# Tuning a minibinder against a DUF3846 domain-containing protein

The surface this binder covers on its target, a bacterial DUF3846 domain-containing protein, has three parts: an exposed strand edge, a helix mixing hydrophobic and charged side chains, and an acidic tail.

Target sequence: MADREIENDSQEVPEIPEILEKVLLFSLDEAKEKMSQGAEVIPFTALVVKDNLFIESHPGETAEECFNFAEHTVKGARGADAYALCYDGYIDTDDGQKDALIAEGGVPGEDEGFAVGFLYAIEGEEPVFEDEPVFIGAAPNFMGSLKDASEYGDDEIDEKYLEDAPEDEPEPEAL

Starting binder, 64 residues: SLRPPTREEWERRAETGKKRFAKMLGIEVDRVEVEVAEDGTRARMTYFDKNGKVVFTIYQKSYQ

Backbone model:
């Protein structure tokens, strides 16, 4: 009775690179945390560079300006393995437009990225989020013209991404 | 108008991040160290496991 599987949980999810899925979900979680504390979610980028995560808000006078700053930041992120661009928006559903935190992202060299959303509703003055984020679809990939991170030398990488790793906690003194 | 997070807001984000990021990344996280820049707009959050090893670091520049 060893089987082949009989598939009866057929939720179709596109294959998203693991590092991209992580940074997308990480960004939605950060936005949810900000919003739950009463802060406005200014569009922000999250970049994975080695073992570090670089998160930057992109304030601007218009939404277009915020997204232009974010795009510029991502296109210049040599040495990054993935990015997410996260913002407060909405998703068109069969039941109408619904508020959502949205994360779009990609990896170097791919034609397209992916978008995921975290649906919420304002109840009173508090956001109430659905249980899990949802896959939205394909998204622009601002890293499409970047090479794999390993192909850049340090002289090609912005110094802010070359931060030395923080040190482990000191071991207790011996003797 | 926009303002940076307060010290308390930075610390709350970092503290709730211990369990949130452990779950998302499938790693053990024991504590976090938060270093906030003088102007309050930037912070470095260093996450450690129970042995004191750095498991990941977040550099943030934020407004709200």
């Amino acid at each position: 009775m060893a089987d082949r599987e009989i598939e009866n949980d057929s939720q179709e999810v596109p294959e998203i690179p693991e590092i991209l899925e992580k940074v997308l979900l990480f960004s939605l979680d950060e936005a949810k945390e900000k919003m739950s504390q009463g802060a406005e979610v200014i569009p922000f980028t999250a970049l994975v560079v080695k073992d570090n995560l670089f998160i930057e808000s992109h304030p601007g006078e218009t939404a277009e300006e915020c997204f232009n700053f974010a795009e510029h930041t991502v296109k210049g992120a040599r040495g990054a393995d993935a990015y997410a661009l996260c913002y407060d928006g909405y998703i068109d559903t069969d039941d109408g437009q619904k508020d959502a935190l949205i994360a779009e992202g990609g990896v170097p060299g791919e034609d397209e990225g992916f978008a995921v959303g975290f649906l919420y509703a304002i109840e009173g003055e508090e956001p109430v989020f659905e249980d899990e984020p949802v896959f939205i679809g394909a998204a622009p990939n601002f890293m499409g013209s970047l090479k794999d991170a390993s192909e850049y030398g340090d002289d090609e990488i912005d110094e802010k991404y070359l931060e030395d790793a923080p040190e482990d906690e000191p071991e207790p003194e011996a003797l | 108008s926009l303002r940076p997070p307060t010290r308390e807001e930075w610390e709350r984000r970092a503290e709730t991040g211990k369990k949130r990021f452990a779950k998302m990344l499938g790693i053990e996280v024991d504590r976090v160290e938060v270093e906030v820049a003088e102007d309050g707009t930037r912070a470095r959050m260093t996450y450690f496991d129970k042995n004191g090893k750095v498991v990941f670091t977040i550099y943030q520049k934020s407004y709200q």

At the start, the binder's third strand pairs with the backbone of target L53, I55 and S57, while its helix lies against target F26, D29 and E33. All structures and binding outcomes here are computed predictions, not experimental measurements. Each mutant is built on, and compared with, the best design so far.

## 1. F56Y/T57N

Is F56Y/T57N likely to make the binder stickier?

Prediction: No, likely far less sticky. In the third strand, the ring at position 56 leaves target F26 for D51, N52 and L53. Binder N57 keeps threonine's backbone bond to target L53, but asparagine generally suits strands less well, which may contribute.

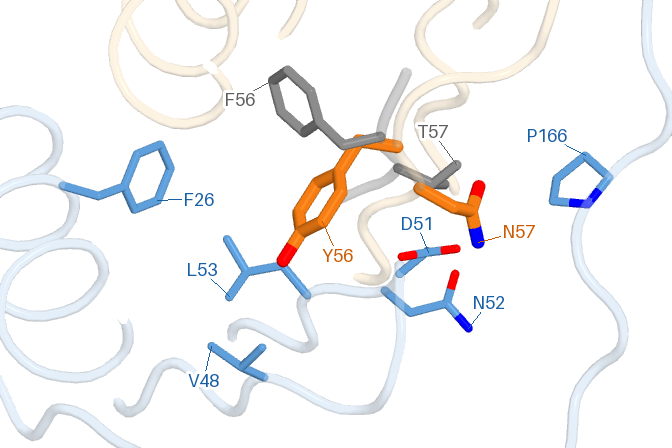
F56Y/T57N near target F26, D51 and L53, with old side chains gray, new ones orange and target residues blue. In every panel, a dashed line is a polar contact in that particular model; a bond that most other predictions lack is treated as absent in the text.

## 2. T46I/S62W

True or false: with T46I/S62W, predicted binding falls below that of the best design so far.

Prediction: True, far below. Strand position 46 still touches target P166. Binder S62 only grazed target K34 and S57, whereas tryptophan rests against I42, S57 and P59. Binder Y63 loses target P59, perhaps crowded out.

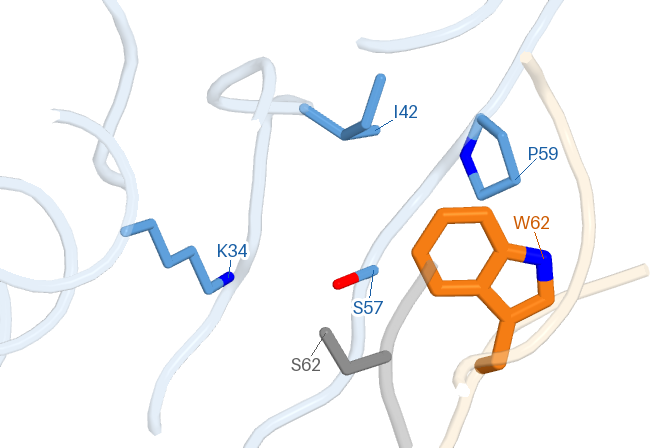
S62W near target K34, I42, S57 and P59.

## 3. R12F/R20I/R31Q

Is R12F/R20I/R31Q expected to be worse at binding?

Prediction: Yes, much worse. Binder R12 touched target Q37, R20 formed salt bridges with target D29 and E33, and R31 paired with target E169. The mutant has no reliable bound structure, plausibly because it sheds three positive charges beside an acidic surface.

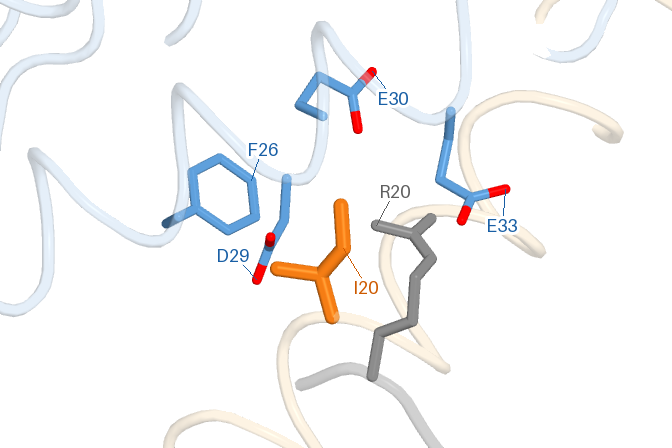
R20I near target D29, E30 and E33.

## 4. A37D/F56Y/S62D

With A37D/F56Y/S62D, does the modelled binder become less sticky?

Prediction: No, it becomes far stickier. Unlike serine, binder D62 forms a salt bridge with target K34 and a hydrogen bond to S57. The ring at 56 trades target F26 for D51 and L53, and loop position 37 still makes no lasting contact. Since F56Y also appeared in mutant 1, the new charge pair is a tempting but unproven explanation. All three mutations carry forward.

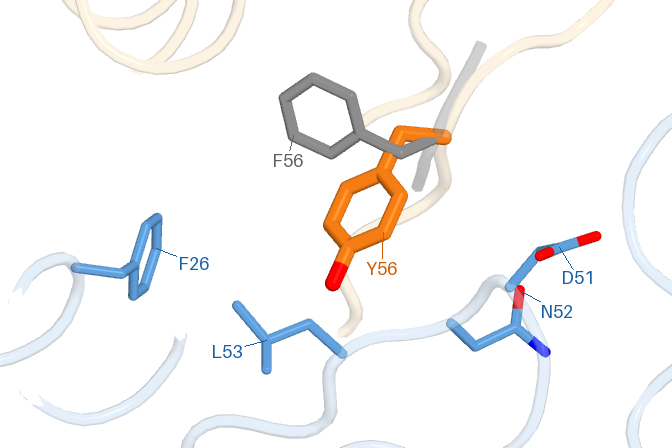
F56Y near target F26, D51 and L53.

## 5. F48P/D62S

True or false: F48P/D62S is expected to outperform the best design so far.

Prediction: False, it would badly underperform. No dependable binding arrangement emerges. D62S removes the charge that paired with target K34. Binder F48 only brushed target E167, but proline there may disrupt the second strand.

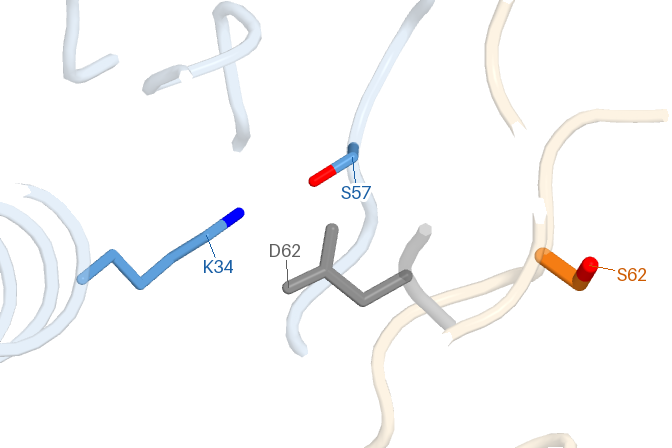
D62S near target K34 and S57, with the mutant overlaid on the earlier pose.

## 6. K18H/I58V

Suppose someone swaps in K18H/I58V. Is that a predicted upgrade?

Prediction: Yes, an upgrade. In the binder's helix, H18 meets target F26, where lysine had no stable contact. The smaller V58 keeps target L53 but gives up I55, while binder F21 gains target K22, V23 and L53, suggesting a better-seated helix. Both mutations are kept.

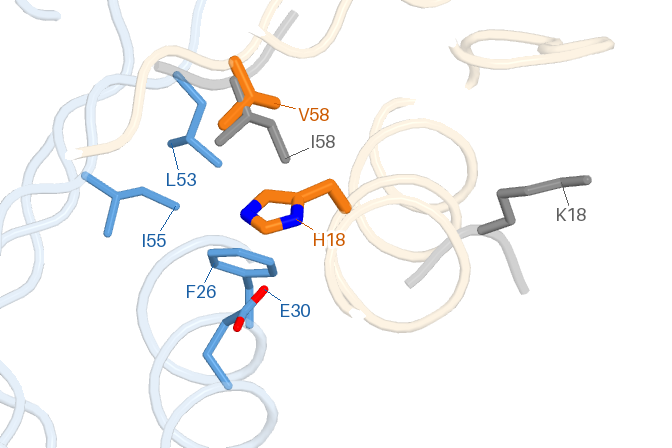
K18H/I58V near target F26, L53 and I55.

## 7. Y56F/Q60L

Is Y56F/Q60L likely to tighten the binder's hold?

Prediction: No, it likely loosens. Binder position 56 still touches target D51 and L53, adding N52, and position 60 still touches target I55. Both lose polar groups, but the contacts don't explain the decline.

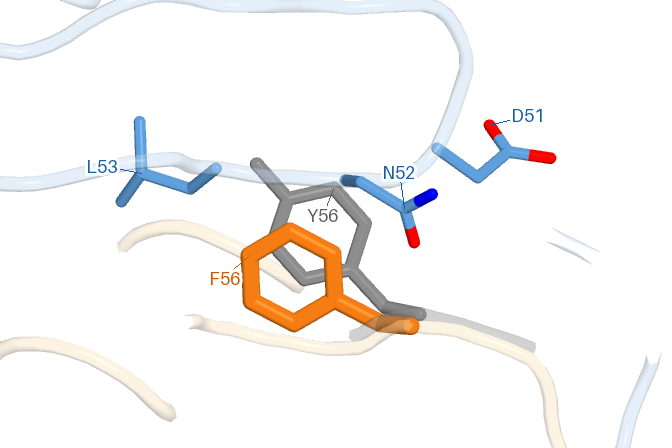
Y56F near target D51, N52 and L53.

## 8. R44K/D62T/Q64N

True or false: with R44K/D62T/Q64N, the modelled design no longer binds as well.

Prediction: False, it binds about as well. Binder position 44 loses target P166, and T62 keeps the hydrogen bond to target S57 without the K34 salt bridge. The terminal N64 adds hydrogen bonds to target K34 and the E40 backbone, possibly compensating. The mutations are not kept.

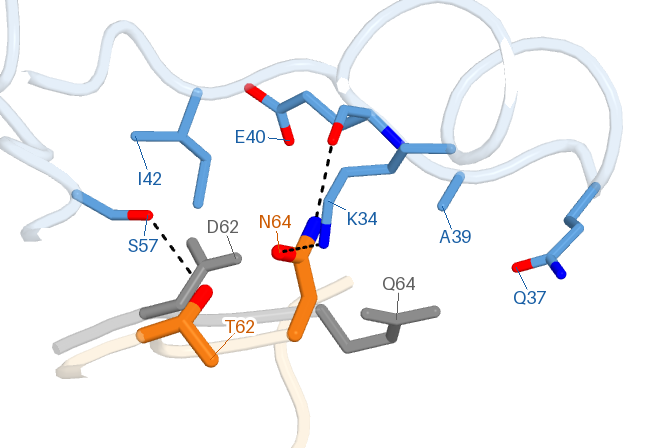
D62T/Q64N near target K34, E40 and S57.

## 9. F21N/T57V

Is F21N/T57V predicted to be a worse binder?

Prediction: Yes, it is worse. Binder F21 nestled among target K22, V23, F26, V48 and L53, but the small, polar asparagine reaches only F26, probably underfilling this hydrophobic patch. Strand position 57 also loses its backbone bond to target D51.

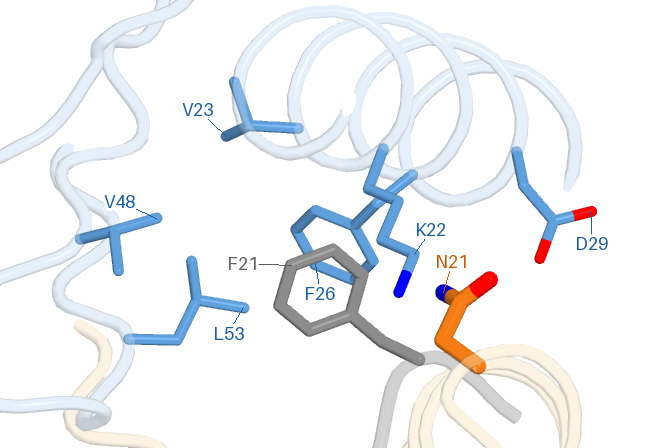
F21N near target V23, F26, V48 and L53.

## 10. R12P/K50I/N51Q

Does R12P/K50I/N51Q reduce predicted stickiness?

Prediction: Yes, sharply. The old residues had little or no contact with the target and the new ones make none that lasts, yet the binder docks differently. Proline may distort its helix, and two lost positive charges may matter against this acidic target.

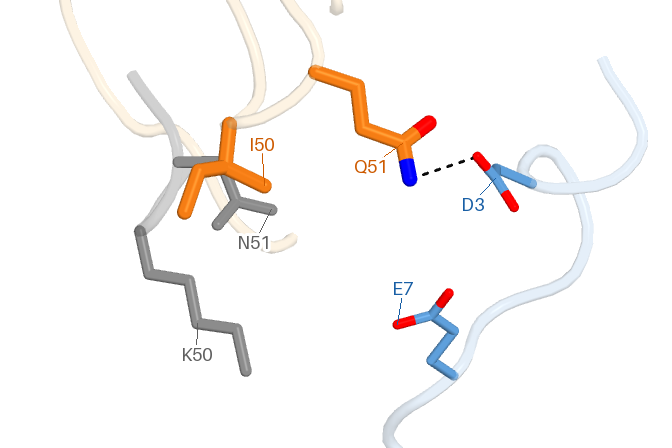
K50I/N51Q near target D3 and E7, with the old binder overlaid on the new pose.

## 11. F21K/K53M/Y59L

True or false: F21K/K53M/Y59L would beat the best design so far in computed binding.

Prediction: False, it would fall short. The binder shifts, and K21 trades most of phenylalanine's hydrophobic contacts for salt bridges with target D29 and E30. Loop position 53 loses its bridge to target D168, and L59 keeps its backbone bonds but drops target N52 and E163. The new charge pairs apparently cannot cover these losses.

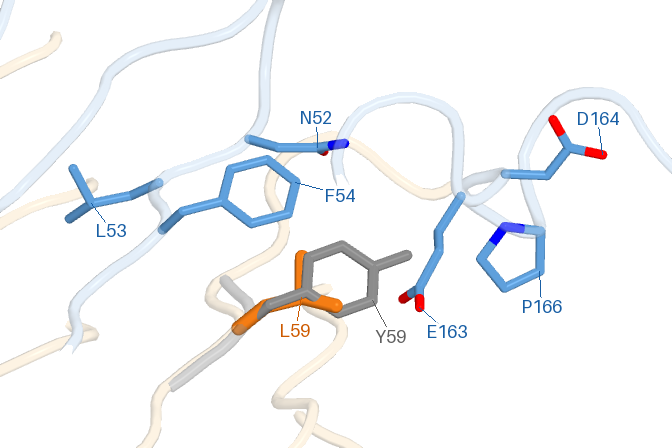
Y59L near target N52, F54 and E163.

## 12. R44L/F48W

Suppose R44L/F48W goes in. Should we expect a binding upgrade?

Prediction: No, a large downgrade. These second-strand positions rested on target P166 and E169, respectively, and now only skim the tail. The binder shifts, and its T57 loses a backbone bond to target D51.

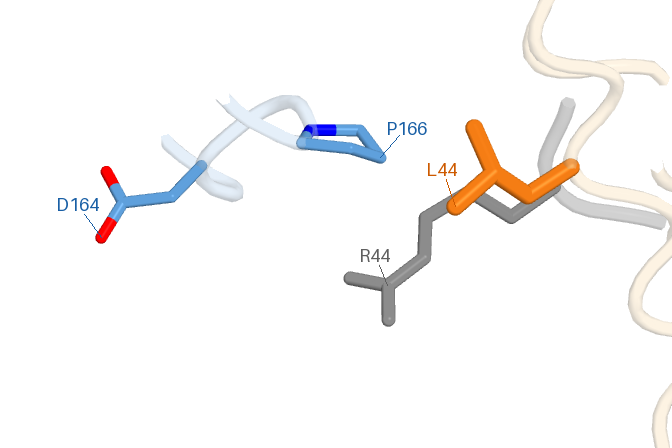
R44L near target D164 and P166.

## 13. R12K/M24F/K53P

Is R12K/M24F/K53P likely to give a stickier binder?

Prediction: No, likely a far less sticky one. Binder F24 adds target V23, F26 and L53 to methionine's K22 contact. But the binder shifts, and its H18 and F21 lose contacts there, suggesting competition for one patch. P53 also forfeits the salt bridge to target D168, while position 12 loses only faint contacts.

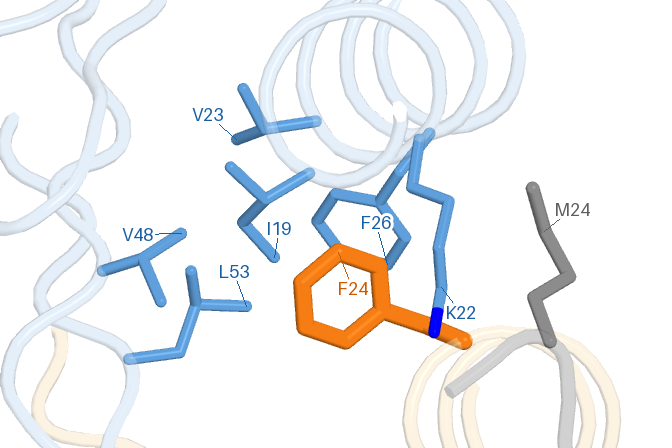
M24F near target K22, V23, F26 and L53.

## 14. R31L/Q60N/D62Y

True or false: R31L/Q60N/D62Y weakens predicted binding.

Prediction: True, greatly. Binder R31 and D62 formed salt bridges with target E169 and K34, and Q60 touched target I55. Removing both charges may be costly, but the mutant cannot be placed reliably, so its contacts are unknown.

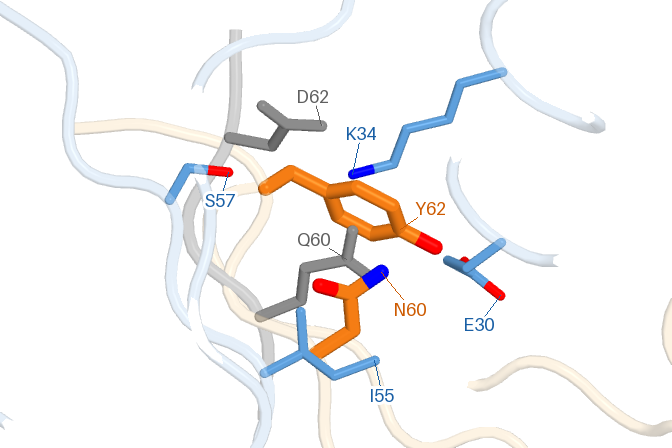
Q60N/D62Y near target K34, I55 and S57.

## 15. Y56F/K61P

Is Y56F/K61P expected to bind worse?

Prediction: Yes, far worse. There is no trustworthy model of the complex. Binder Y56 touched target D51 and L53, and K61 made backbone bonds to target I55 and S57. Proline lacks a backbone amide hydrogen, so it probably disrupts that pairing.

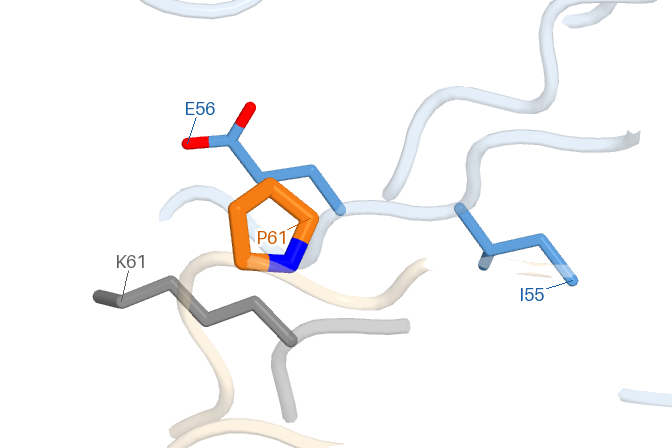
K61P near target I55 and E56, with the mutant overlaid on the earlier pose.

## 16. R20N/K61L

With R20N/K61L, is the modelled binder less sticky?

Prediction: Yes, much less. Helix position 20 loses only a glancing contact with target D29. Binder L61 keeps the backbone bond to target I55 but not S57, and neighbouring D62 loses its bonds to target K34 and S57, suggesting that the strand's end comes loose.

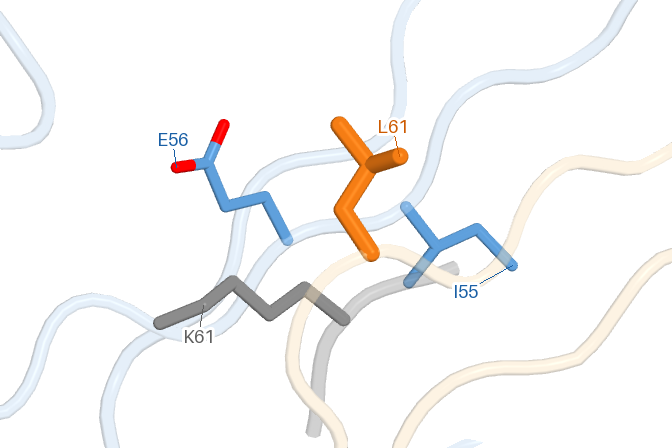
K61L near target I55 and E56.

## 17. A22L/Q60E

True or false: A22L/Q60E is predicted to outperform the best design so far.

Prediction: True, it would bind better. Helix position 22 still has no stable target contact, and E60 touches target I55 as glutamine did. The benefit may be indirect, since binder M24 and V58 regain target F26 and I55, respectively. Both mutations carry forward.

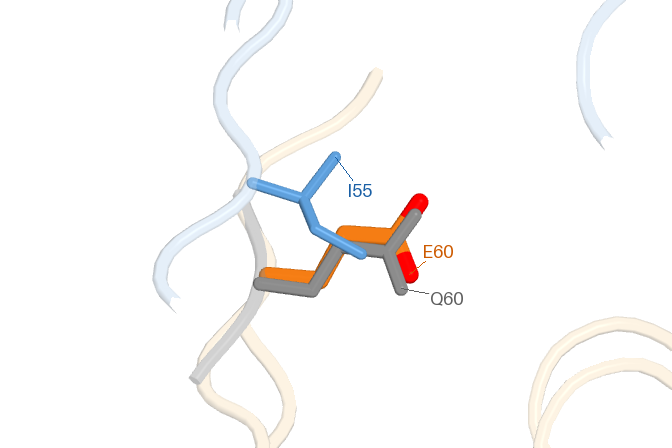
Q60E near target I55.

## 18. L25G/Y59F

Suppose L25G/Y59F is swapped in. Is that an upgrade in computed binding?

Prediction: No, a steep downgrade. Binder F59 keeps the strand pairing but lacks tyrosine's hydrogen bond to target E163. Position 25 grazes target K22 either way, though flexible glycine may destabilize the binder's helix.

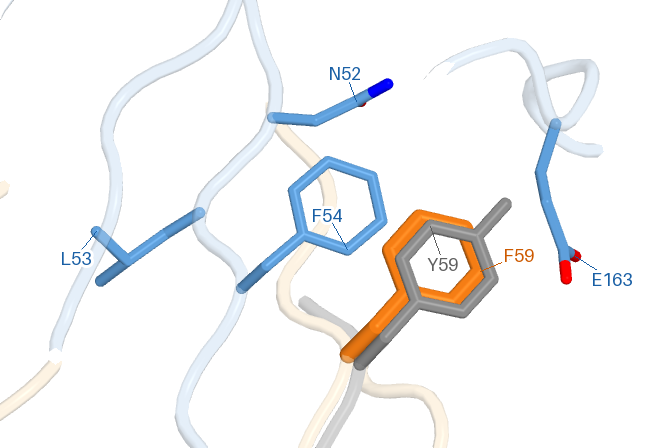
Y59F near target N52, F54 and E163.

## 19. L2P/H18L

Is L2P/H18L likely to make the binder stickier?

Prediction: No, likely about unchanged. Loop position 2 moves from target P59 to I42. Binder L18 covers target F26 as histidine did, suggesting that a ring is not essential there. Neither mutation is kept.

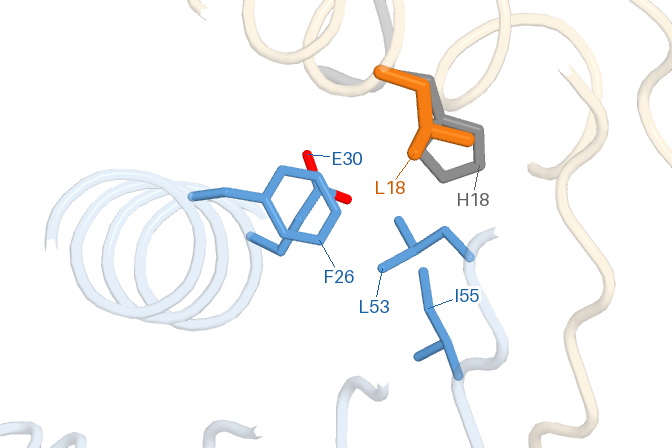
H18L near target F26, E30, L53 and I55.

## What this target wants from a binder

The best design overall is mutant 17, which carries K18H/A22L/A37D/F56Y/I58V/Q60E/S62D and is predicted to bind far better than the start.

Final sequence: SLRPPTREEWERRAETGHKRFLKMLGIEVDRVEVEVDEDGTRARMTYFDKNGKVVYTVYEKDYQ

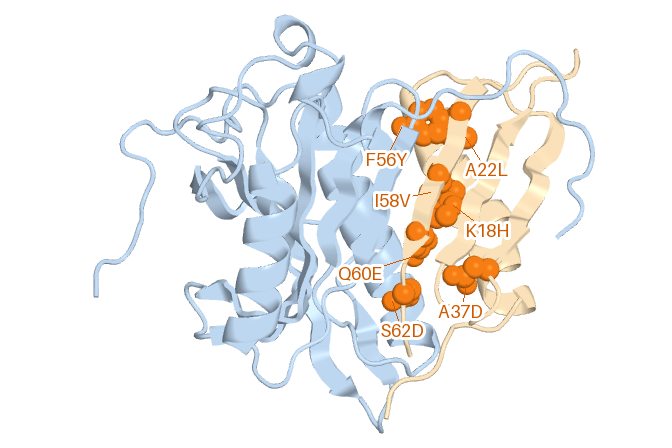
The final complex, with the target pale blue, the binder pale orange and side chains that differ from the start as orange spheres.

Mutations always came in groups, so individual roles are inferred. The predictions favor an intact binder strand from 57 to 61, paired with the target's strand edge. Along it, they favor keeping T57 and K61, with tyrosine at 56 against target D51 and L53, and tyrosine at 59 reaching target E163.

On the binder's helix, they favor phenylalanine at 21 in the hydrophobic patch around target F26, flanked by histidine or leucine at 18 and methionine at 24. At binder position 62, they favor a small polar side chain bonding to target S57. Aspartate also pairs with target K34, while threonine holds level in a mutant where binder N64 engages that lysine.

The predictions argue against proline in strands, proline or glycine in the helix, polar residues at binder position 21, bulky rings at 24 or 62, and stripping positive charges that face this acidic target.